The target was exodeoxyribonuclease 7 small subunit from Actinomycetes.

Target sequence: MTNAGTDDANADVREFGYERARDELVNVVKMLEQGGLDLDDSLQLWERGEALAQRCEEHLAGARERVEQALSLTDDEDEDDEYEDEDED

Starting nanobody binder, numbered sequentially: QVQLQESGGGLVQAGGSLRLSCAASGSTSSIKLMGWYRQAPGKEREFVAGINSGGSTNYADSVKGRFTISRDNAKNTVYLQMNSLKPEDTAVYYCAVGLIPGSRRLLRLPGAYSYWGQGTQVTVSS

Computed backbone of the complex, before any changes:
């Protein structure tokens, strides 16, 4: 796919794992907090930080979905057992 | 992942010249910033020079007019031409690359660089 002009100075972020995205985000935040950057550099860092934060959220949402799926399967089995026991009574 | 290989260090007399090279390999399309830092014994690592993908540069005051940074994007290589060397330039010189786009001021911030080389020794004798 050609570069579609979709702002993609940050396209490499899409390939980051959670830990790398988190570590790079921490570095961006530290540089912004230190101050003294001109507007263009601050904007570049802000945009990269936003991309990194979104990447972190994507990883966390995926992990949450997997946990919810596992709990849903466990709850279904427990619920079936509970119904059967309750009906006996 | 980016790997960096430095070369060109050595021993030189004051007033002499050296050219450092640093070749990057791996995921090189993500490289936005390339730079050089140095660390003398007993001192903290300090910025020397940096260059962004558009060719804009920044230099430490102590090396302006004597050192020139350049990059060859086709070879993914950054160079440091060091002229008029002084004994106080003696240090281990580290290549660094960053994945964050930025202008001249960002080049000076060590946090902007995500990968660092092993360093090459430059020794300037009087």
């Amino acid at each position: 796919m050609t570069n579609a002009g979709t702002d993609d100075a940050n396209a490499d972020v899409r390939e980051f794992g959670y830990e790398r995205a988190r570590d790079e985000l921490v570095n961006v935040v530290k540089m912004l907090e230190q101050g003294g950057l001109d507007l263009d550099d601050s904007l570049q860092l802000w945009e990269r930080g936003e991309a990194l934060a979104q990447r972190c959220e994507e990883h966390l949402a995926g992990a949450r979905e997997r946990v919810e799926q596992a709990l849903s399967l466990t709850d279904d089995e427990d619920e079936d057992d509970e119904y059967e026991d309750e009906d006996e009574d | 992942q980016v790997q960096l290989q430095e070369s060109g260090g050595g021993l030189v007399q004051a007033g002499g010249s050296l050219r450092l090279s640093c070749a990057a390999s791996g995921s090189t399309s993500s490289i936005k910033l390339m730079g050089w830092y140095r660390q003398a014994p007993g001192k903290e690592r300090e910025f020397v020079a940096g260059i962004n993908s558009g060719g804009s540069t920044n230099y430490a005051d102590s090396v302006k007019g004597r050192f020139t940074i350049s990059r060859d994007n086709a070879k993914n290589t950054v160079y440091l031409q060091m002229n008029s060397l002084k004994p106080e330039d003696t240090a281990v010189y580290y290549c660094a690359v960053g994945l964050i786009p930025g202008s001249r001021r960002l080049l000076r911030l060590p946090g902007a660089y995500s990968y660092w080389g092993q360093g090459t020794q430059v020794t300037v004798s009087s």

All structures and binding outcomes described here were predicted by computation, and none was measured experimentally.

## Variant 1

Taken together, T28I, I100L and P101R were a predicted gain for binding. The starting binder had no reliable placement, whereas this variant settled against a target helix. In the binder's CDR3 loop, Leu100 packed against target Gln44, Leu45 and Arg48, and Arg101 met target Gln44 through packing and a backbone hydrogen bond. Ile28, in CDR1, made no stable contact. No single substitution could be credited, and the variant became the working design.

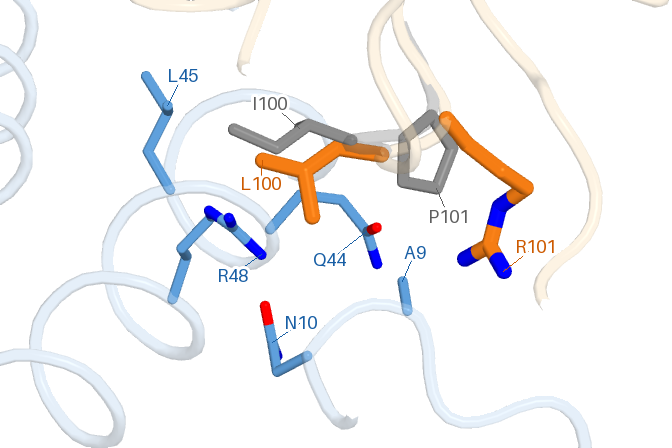
I100L and P101R near target Ala9, Asn10, Gln44, Leu45 and Arg48, with the old binder superimposed on the new pose (old side chains gray, new orange, target blue). The close-ups each come from a single predicted structure, whose polar contacts are dashed; only those that persist from model to model count as bonds in the text.

## Variant 2

The G102N, S103R, A112F and Y115Q variant, modelled with the target, appeared a much weaker binder and could not be placed reliably. In the working design, Ser103 and Tyr115 hydrogen-bonded to target Asp41 and Asp12, while Gly102 and Ala112 grazed target Asp41 and Met31. Disrupted bonds or added CDR3 bulk may have been responsible.

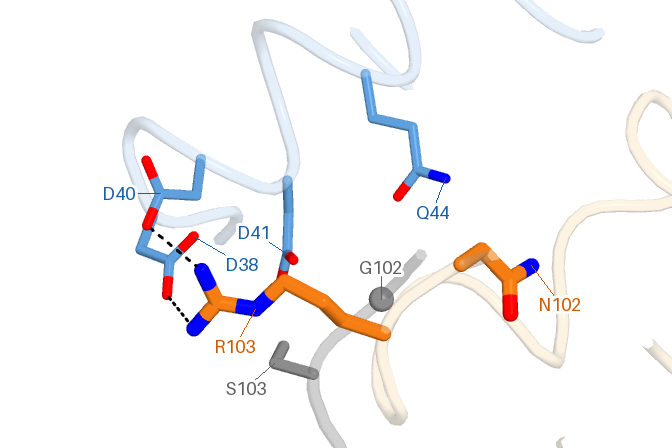
S103R and G102N beside target Asp38, Asp40, Asp41 and Gln44.

## Variant 3

The predicted effect of S30R, K32R, L99F and S114F was to strengthen the interaction. In CDR1, Arg30 and Ile28 gained main-chain hydrogen bonds with target Thr6, and Arg32 preserved the lysine's salt bridge to target Asp7. In CDR3, Phe99 lay against target Ala9 and Asp12, as leucine had. Phe114 kept a backbone hydrogen bond to target Arg20 but exchanged serine's bonds to target Glu24 and Arg48 for packing on Arg48, whose flat charged group can suit an aromatic ring.

Binder Arg101 also gained a salt bridge to target Asp40, while binder Leu100 left target Arg48. All four substitutions were carried forward.

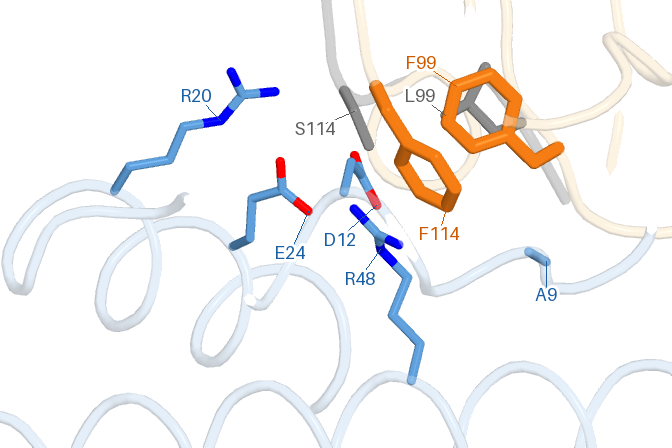
S114F and L99F with target Ala9, Asp12, Arg20, Glu24 and Arg48.

## Variant 4

Modelling indicated that R32H, L106Y, G111M and F114Q greatly weakened the interface, leaving no dependable pose. Histidine, being mostly uncharged, probably replaced binder Arg32 poorly opposite target Asp7. The other substitutions altered binder Leu106 against target Asp41 and Leu45, Phe114 against target Arg48, and Gly111 beside target Asn27 and Met31.

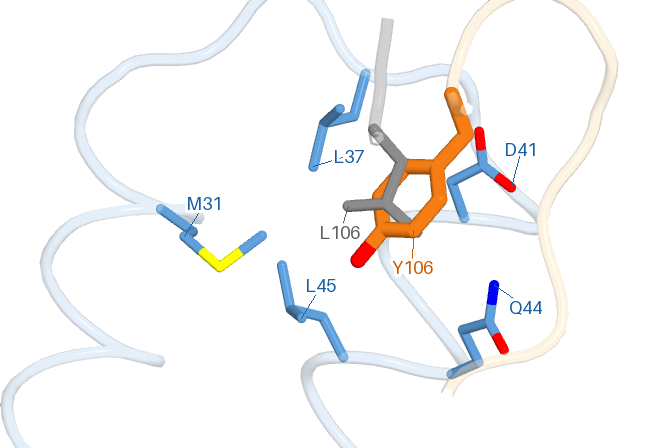
L106Y among target Met31, Leu37, Asp41, Gln44 and Leu45.

## Variant 5

With G54R and S103G in the binder, predicted binding worsened. Position 54, in CDR2, made no lasting contact as glycine or arginine. Binder Ser103 had held target Asp41 through backbone and side-chain hydrogen bonds, whereas Gly103 here did not engage the target. The cost could not be assigned to either substitution alone.

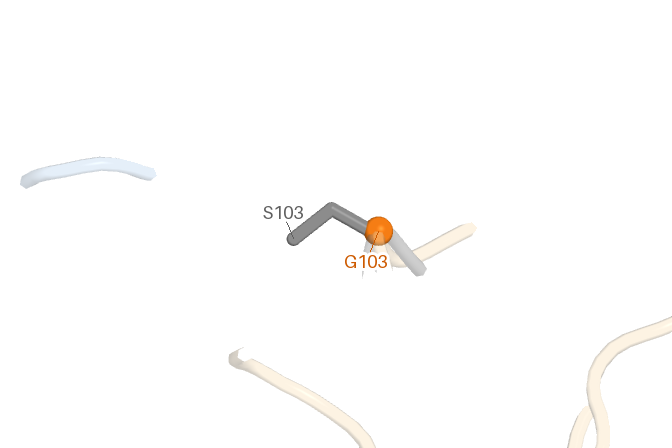
S103G, with the old binder superimposed on the new pose and no target residue near enough to draw.

## Variant 6

Together, R30T and R32E amounted to a large predicted loss for binding, and the binder's placement became uncertain. Binder Arg30 had bonded to the backbone of target Thr6, and Arg32 had paired with target Asp7. Glutamate at position 32 would likely be repelled by this acidic target loop.

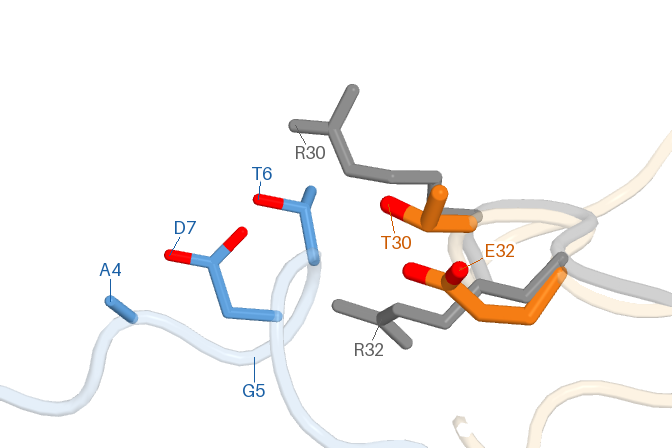
R30T and R32E alongside target Ala4, Gly5, Thr6 and Asp7.

## Variant 7

The I28Y and G102S variant seemed a weaker binder in the modelled complex. Binder Tyr28 retained the main-chain bond to target Thr6 and added packing against target Thr6 and Ala11. Binder Ser102, like glycine, only brushed target Asp41. Binder Leu109 lost its contact with target Leu37, but the contacts did not clearly explain the decline.

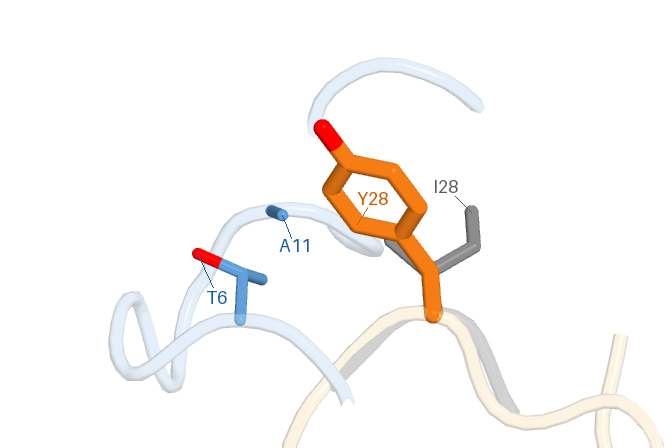
I28Y next to target Thr6 and Ala11.

## Variant 8

The main finding for R30S, F99P and R105P was a much weaker predicted interaction, without a settled pose. Previously, binder Arg30 had bonded to target Thr6, Phe99 had covered target Ala9 and Asp12, and Arg105 had rested on target Leu37. Proline restricts the backbone, so the two prolines together may have distorted CDR3.

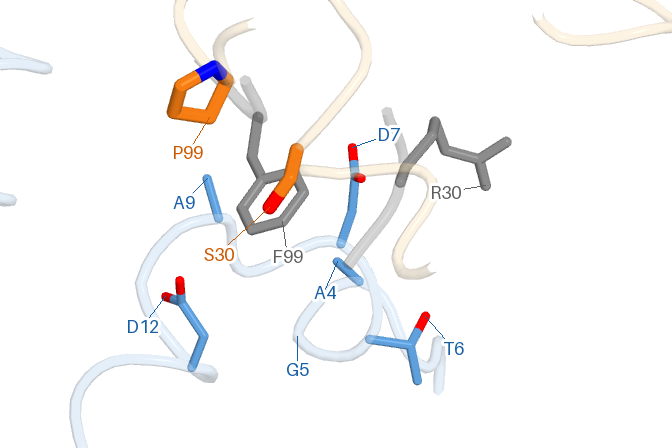
F99P and R30S with target Ala4, Gly5, Thr6, Asp7, Ala9 and Asp12.

## Variant 9

According to the model, R30M, R101Y, R105A and L106P severely weakened the interface, and no credible complex emerged. The binder gave up arginines that had contacted target Thr6, Asp40, Gln44 and Leu37, along with a leucine lying on target Asp41 and Leu45. Removing so much positive charge was plausibly unfavorable against an acidic target.

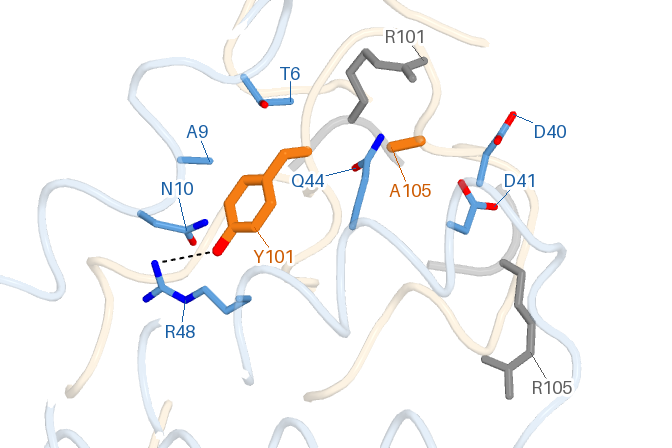
R101Y and R105A with target Thr6, Ala9, Asn10, Asp40, Asp41, Gln44 and Arg48.

## Variant 10

For S29R, R30N, R32K and F99Y, computed binding was far worse, and the pose was unresolved. Binder Ser29 had hydrogen-bonded to the backbone of target Asp8, and the other three residues had engaged target Thr6, Asp7, Ala9 and Asp12. Binder Lys32 had formed the Asp7 salt bridge earlier, so charge at that position did not explain the result.

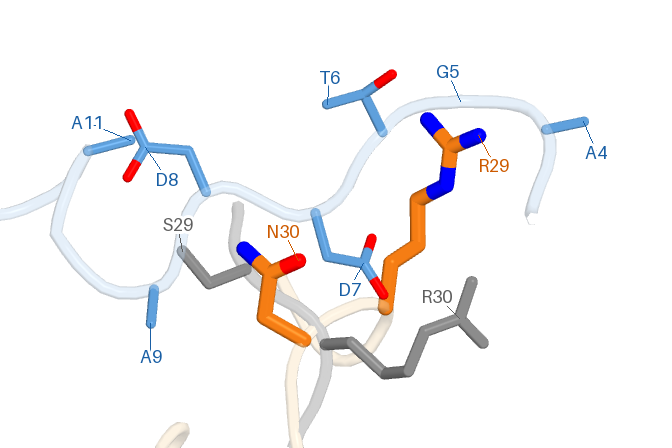
R30N and S29R near target Ala4 through Ala9 and Ala11.

## Variant 11

In combination, S103D, L106N and F114G were a major predicted loss for binding, with no trustworthy placement. Binder Asp103 introduced a negative charge where serine had bonded to target Asp41, which suggested repulsion. The binder also gave up the hydrophobic side chains that had met target Leu45 from position 106 and target Arg48 from position 114.

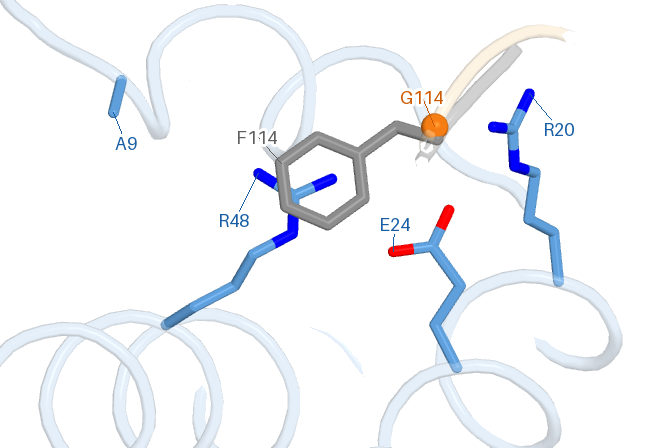
F114G, with the variant superimposed on the earlier pose, near target Ala9, Arg20, Glu24 and Arg48.

## Variant 12

Modelled with the target, the S29I, R32K and L100I variant appeared to bind far more weakly and lacked a defined pose. Isoleucine could not reproduce the side-chain hydrogen bond from binder Ser29 to target Asp8, a possible cause. The other substitutions were conservative, although they also affected contacts, with target Asp7 and with target Gln44 and Leu45.

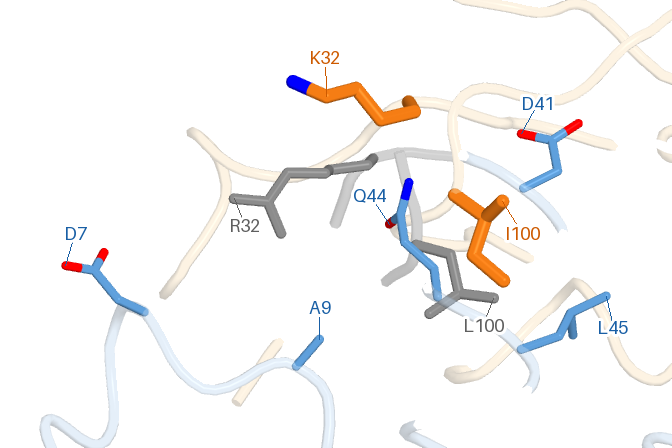
L100I and R32K with target Asp7, Ala9, Asp41, Gln44 and Leu45.

## Variant 13

The expected effect of R32Y, S103G and G111L was to weaken the interaction sharply, and no convincing pose remained. The binder lost the charge facing target Asp7 and the hydroxyl facing target Asp41. Binder Leu111 may also have crowded target Asn27 and Met31, which glycine had only skimmed.

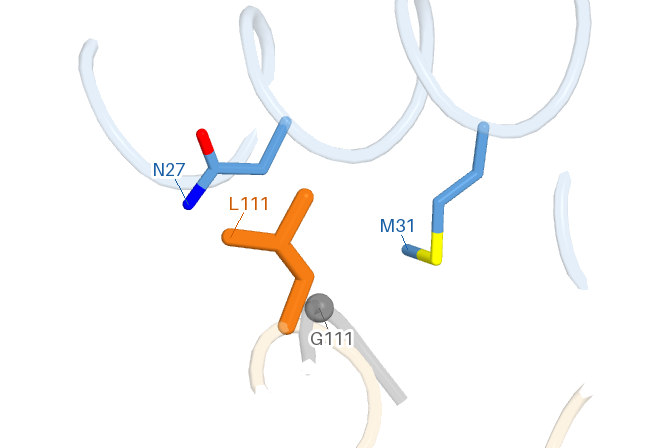
G111L beside target Asn27 and Met31.

## Variant 14

Modelling indicated that L33M and S103G strengthened the interface. Binder position 33, in CDR1, had no persistent contact before or after. Binder Gly103 lost serine's side-chain bond to target Asp41 but kept the backbone bond. Binder Arg101 exchanged its salt bridge with target Asp40 for bridges with Asp38 and Asp41, and binder Arg105 gained a hydrogen bond to the backbone of target Gly35.

Glycine may have let CDR3 settle differently, but S103G had also appeared in the poorer variants 5 and 13, so any benefit apparently depended on its context. Both substitutions entered the working design.

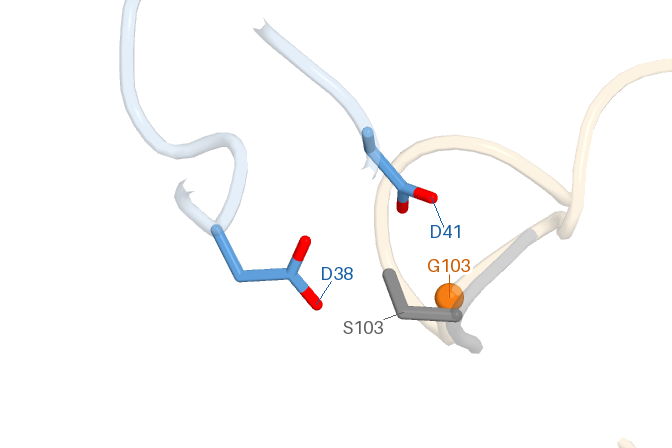
S103G next to target Asp38 and Asp41.

## Variant 15

With G102N, L106K and F114A, predicted binding worsened greatly, and the binder could not be positioned with confidence. Lysine brought charge to a site where binder Leu106 had lain against target Leu37 and Asp41, and alanine removed the ring covering target Arg48. Asparagine added bulk near target Asp41. Lost nonpolar packing was one plausible explanation.

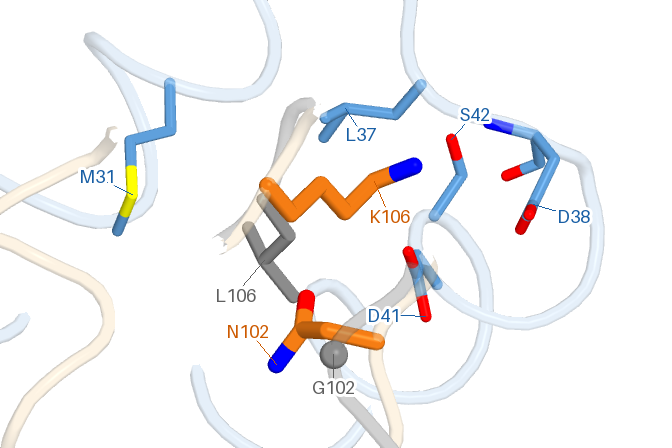
L106K and G102N, with the variant superimposed on the earlier pose, near target Met31, Leu37, Asp38, Asp41 and Ser42.

## Variant 16

On balance, R30S, F99P, L100I and F114S made little difference to predicted binding. Binder Ser30 hydrogen-bonded to target Ala9 and Asp12, replacing arginine's contacts with target Asn3, Gly5, Thr6 and Asp7. Binder Pro99 met target Arg48 instead of Ala9 and Asp12, Ile100 extended its packing to target Asp41 and Arg48, and Ser114 restored hydrogen bonds to target Glu24 and Arg48.

Binder Ala112 gained packing on target Met31, but binder Ile28 lost its main-chain bond and Arg101 its salt bridges. Gains and losses apparently offset one another, and the working design was retained.

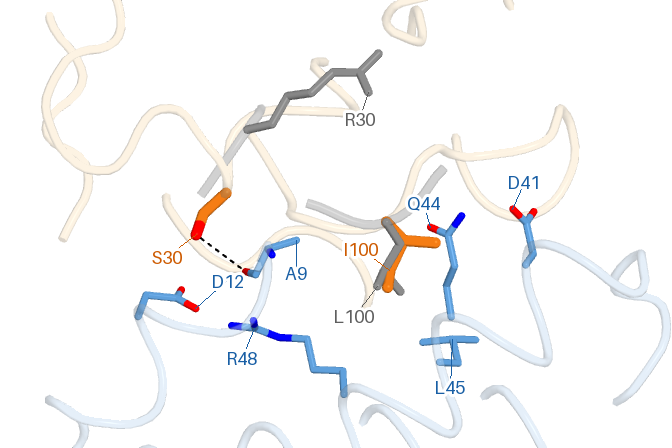
R30S and L100I, with the old binder superimposed on the new pose, near target Ala9, Asp12, Asp41, Gln44, Leu45 and Arg48.

## Variant 17

The S29D, L100F and Y115H variant was seemingly a much weaker binder when modelled with the target. Binder Phe100 added packing on target Arg48, but Asp29 and His115 lost their predecessors' contacts with target Asp8, Asp12 and Arg20. The pose shifted, breaking CDR1's bonds with target Thr6 and Asp7 and moving binder Arg30 onto target Ala9, close to the like-charged target Arg48. Repulsion between binder Asp29 and the acidic target loop may have contributed.

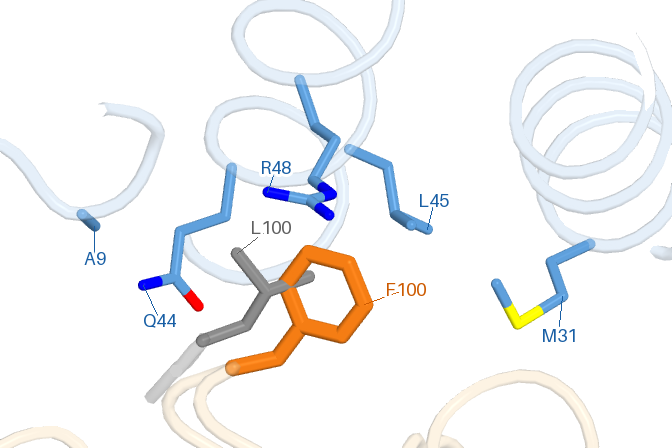
L100F with target Ala9, Met31, Gln44, Leu45 and Arg48.

## Final design and target preferences

Variant 14 was the best design overall, with a confidently modelled interface and far better predicted binding than the starting nanobody. It carried T28I, S30R, K32R, L33M, L99F, I100L, P101R, S103G and S114F.

Final sequence: QVQLQESGGGLVQAGGSLRLSCAASGSISRIRMMGWYRQAPGKEREFVAGINSGGSTNYADSVKGRFTISRDNAKNTVYLQMNSLKPEDTAVYYCAVGFLRGGRRLLRLPGAYFYWGQGTQVTVSS

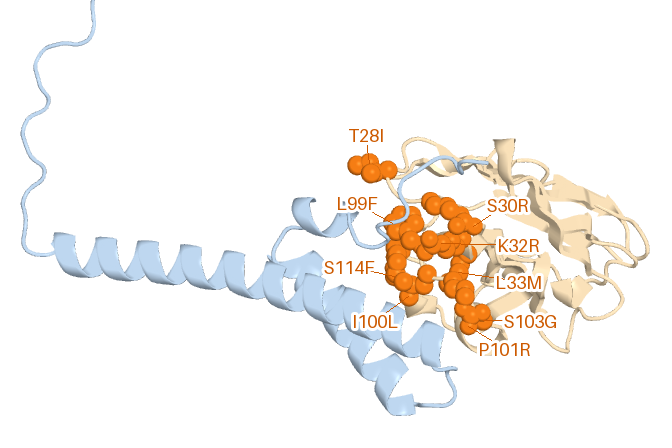
The final complex, with the target pale blue, the binder pale orange and side chains that differ from the start as orange spheres.

The predictions favored positive charge against two acidic regions of the target. In CDR1, Arg30 and Arg32 paired with target Asp7, while the Ile28 backbone and the small, polar Ser29 bonded to the backbone of the same target loop. In CDR3, Arg101 paired with target Asp38 and Asp41, supported by a backbone bond at Gly103 and by Arg105 along target Gly35 to Leu37.

They also favored aliphatic side chains at binder positions 100, 106 and 109, against target Leu45, Leu37 and Met31, and a hydrogen-bonding aromatic, Tyr115, against target Asp12 and Arg20. Phenylalanine suited binder positions 99 and 114, although proline and serine served comparably in one combination.

Because substitutions were always combined, the liabilities remained inferences. The predictions argued against acidic residues at binder positions 29, 32 and 103, loss of positive charge at 32, enlargement of Gly102 or Gly111, and replacement of Ser29, Arg105, Leu106 or Tyr115.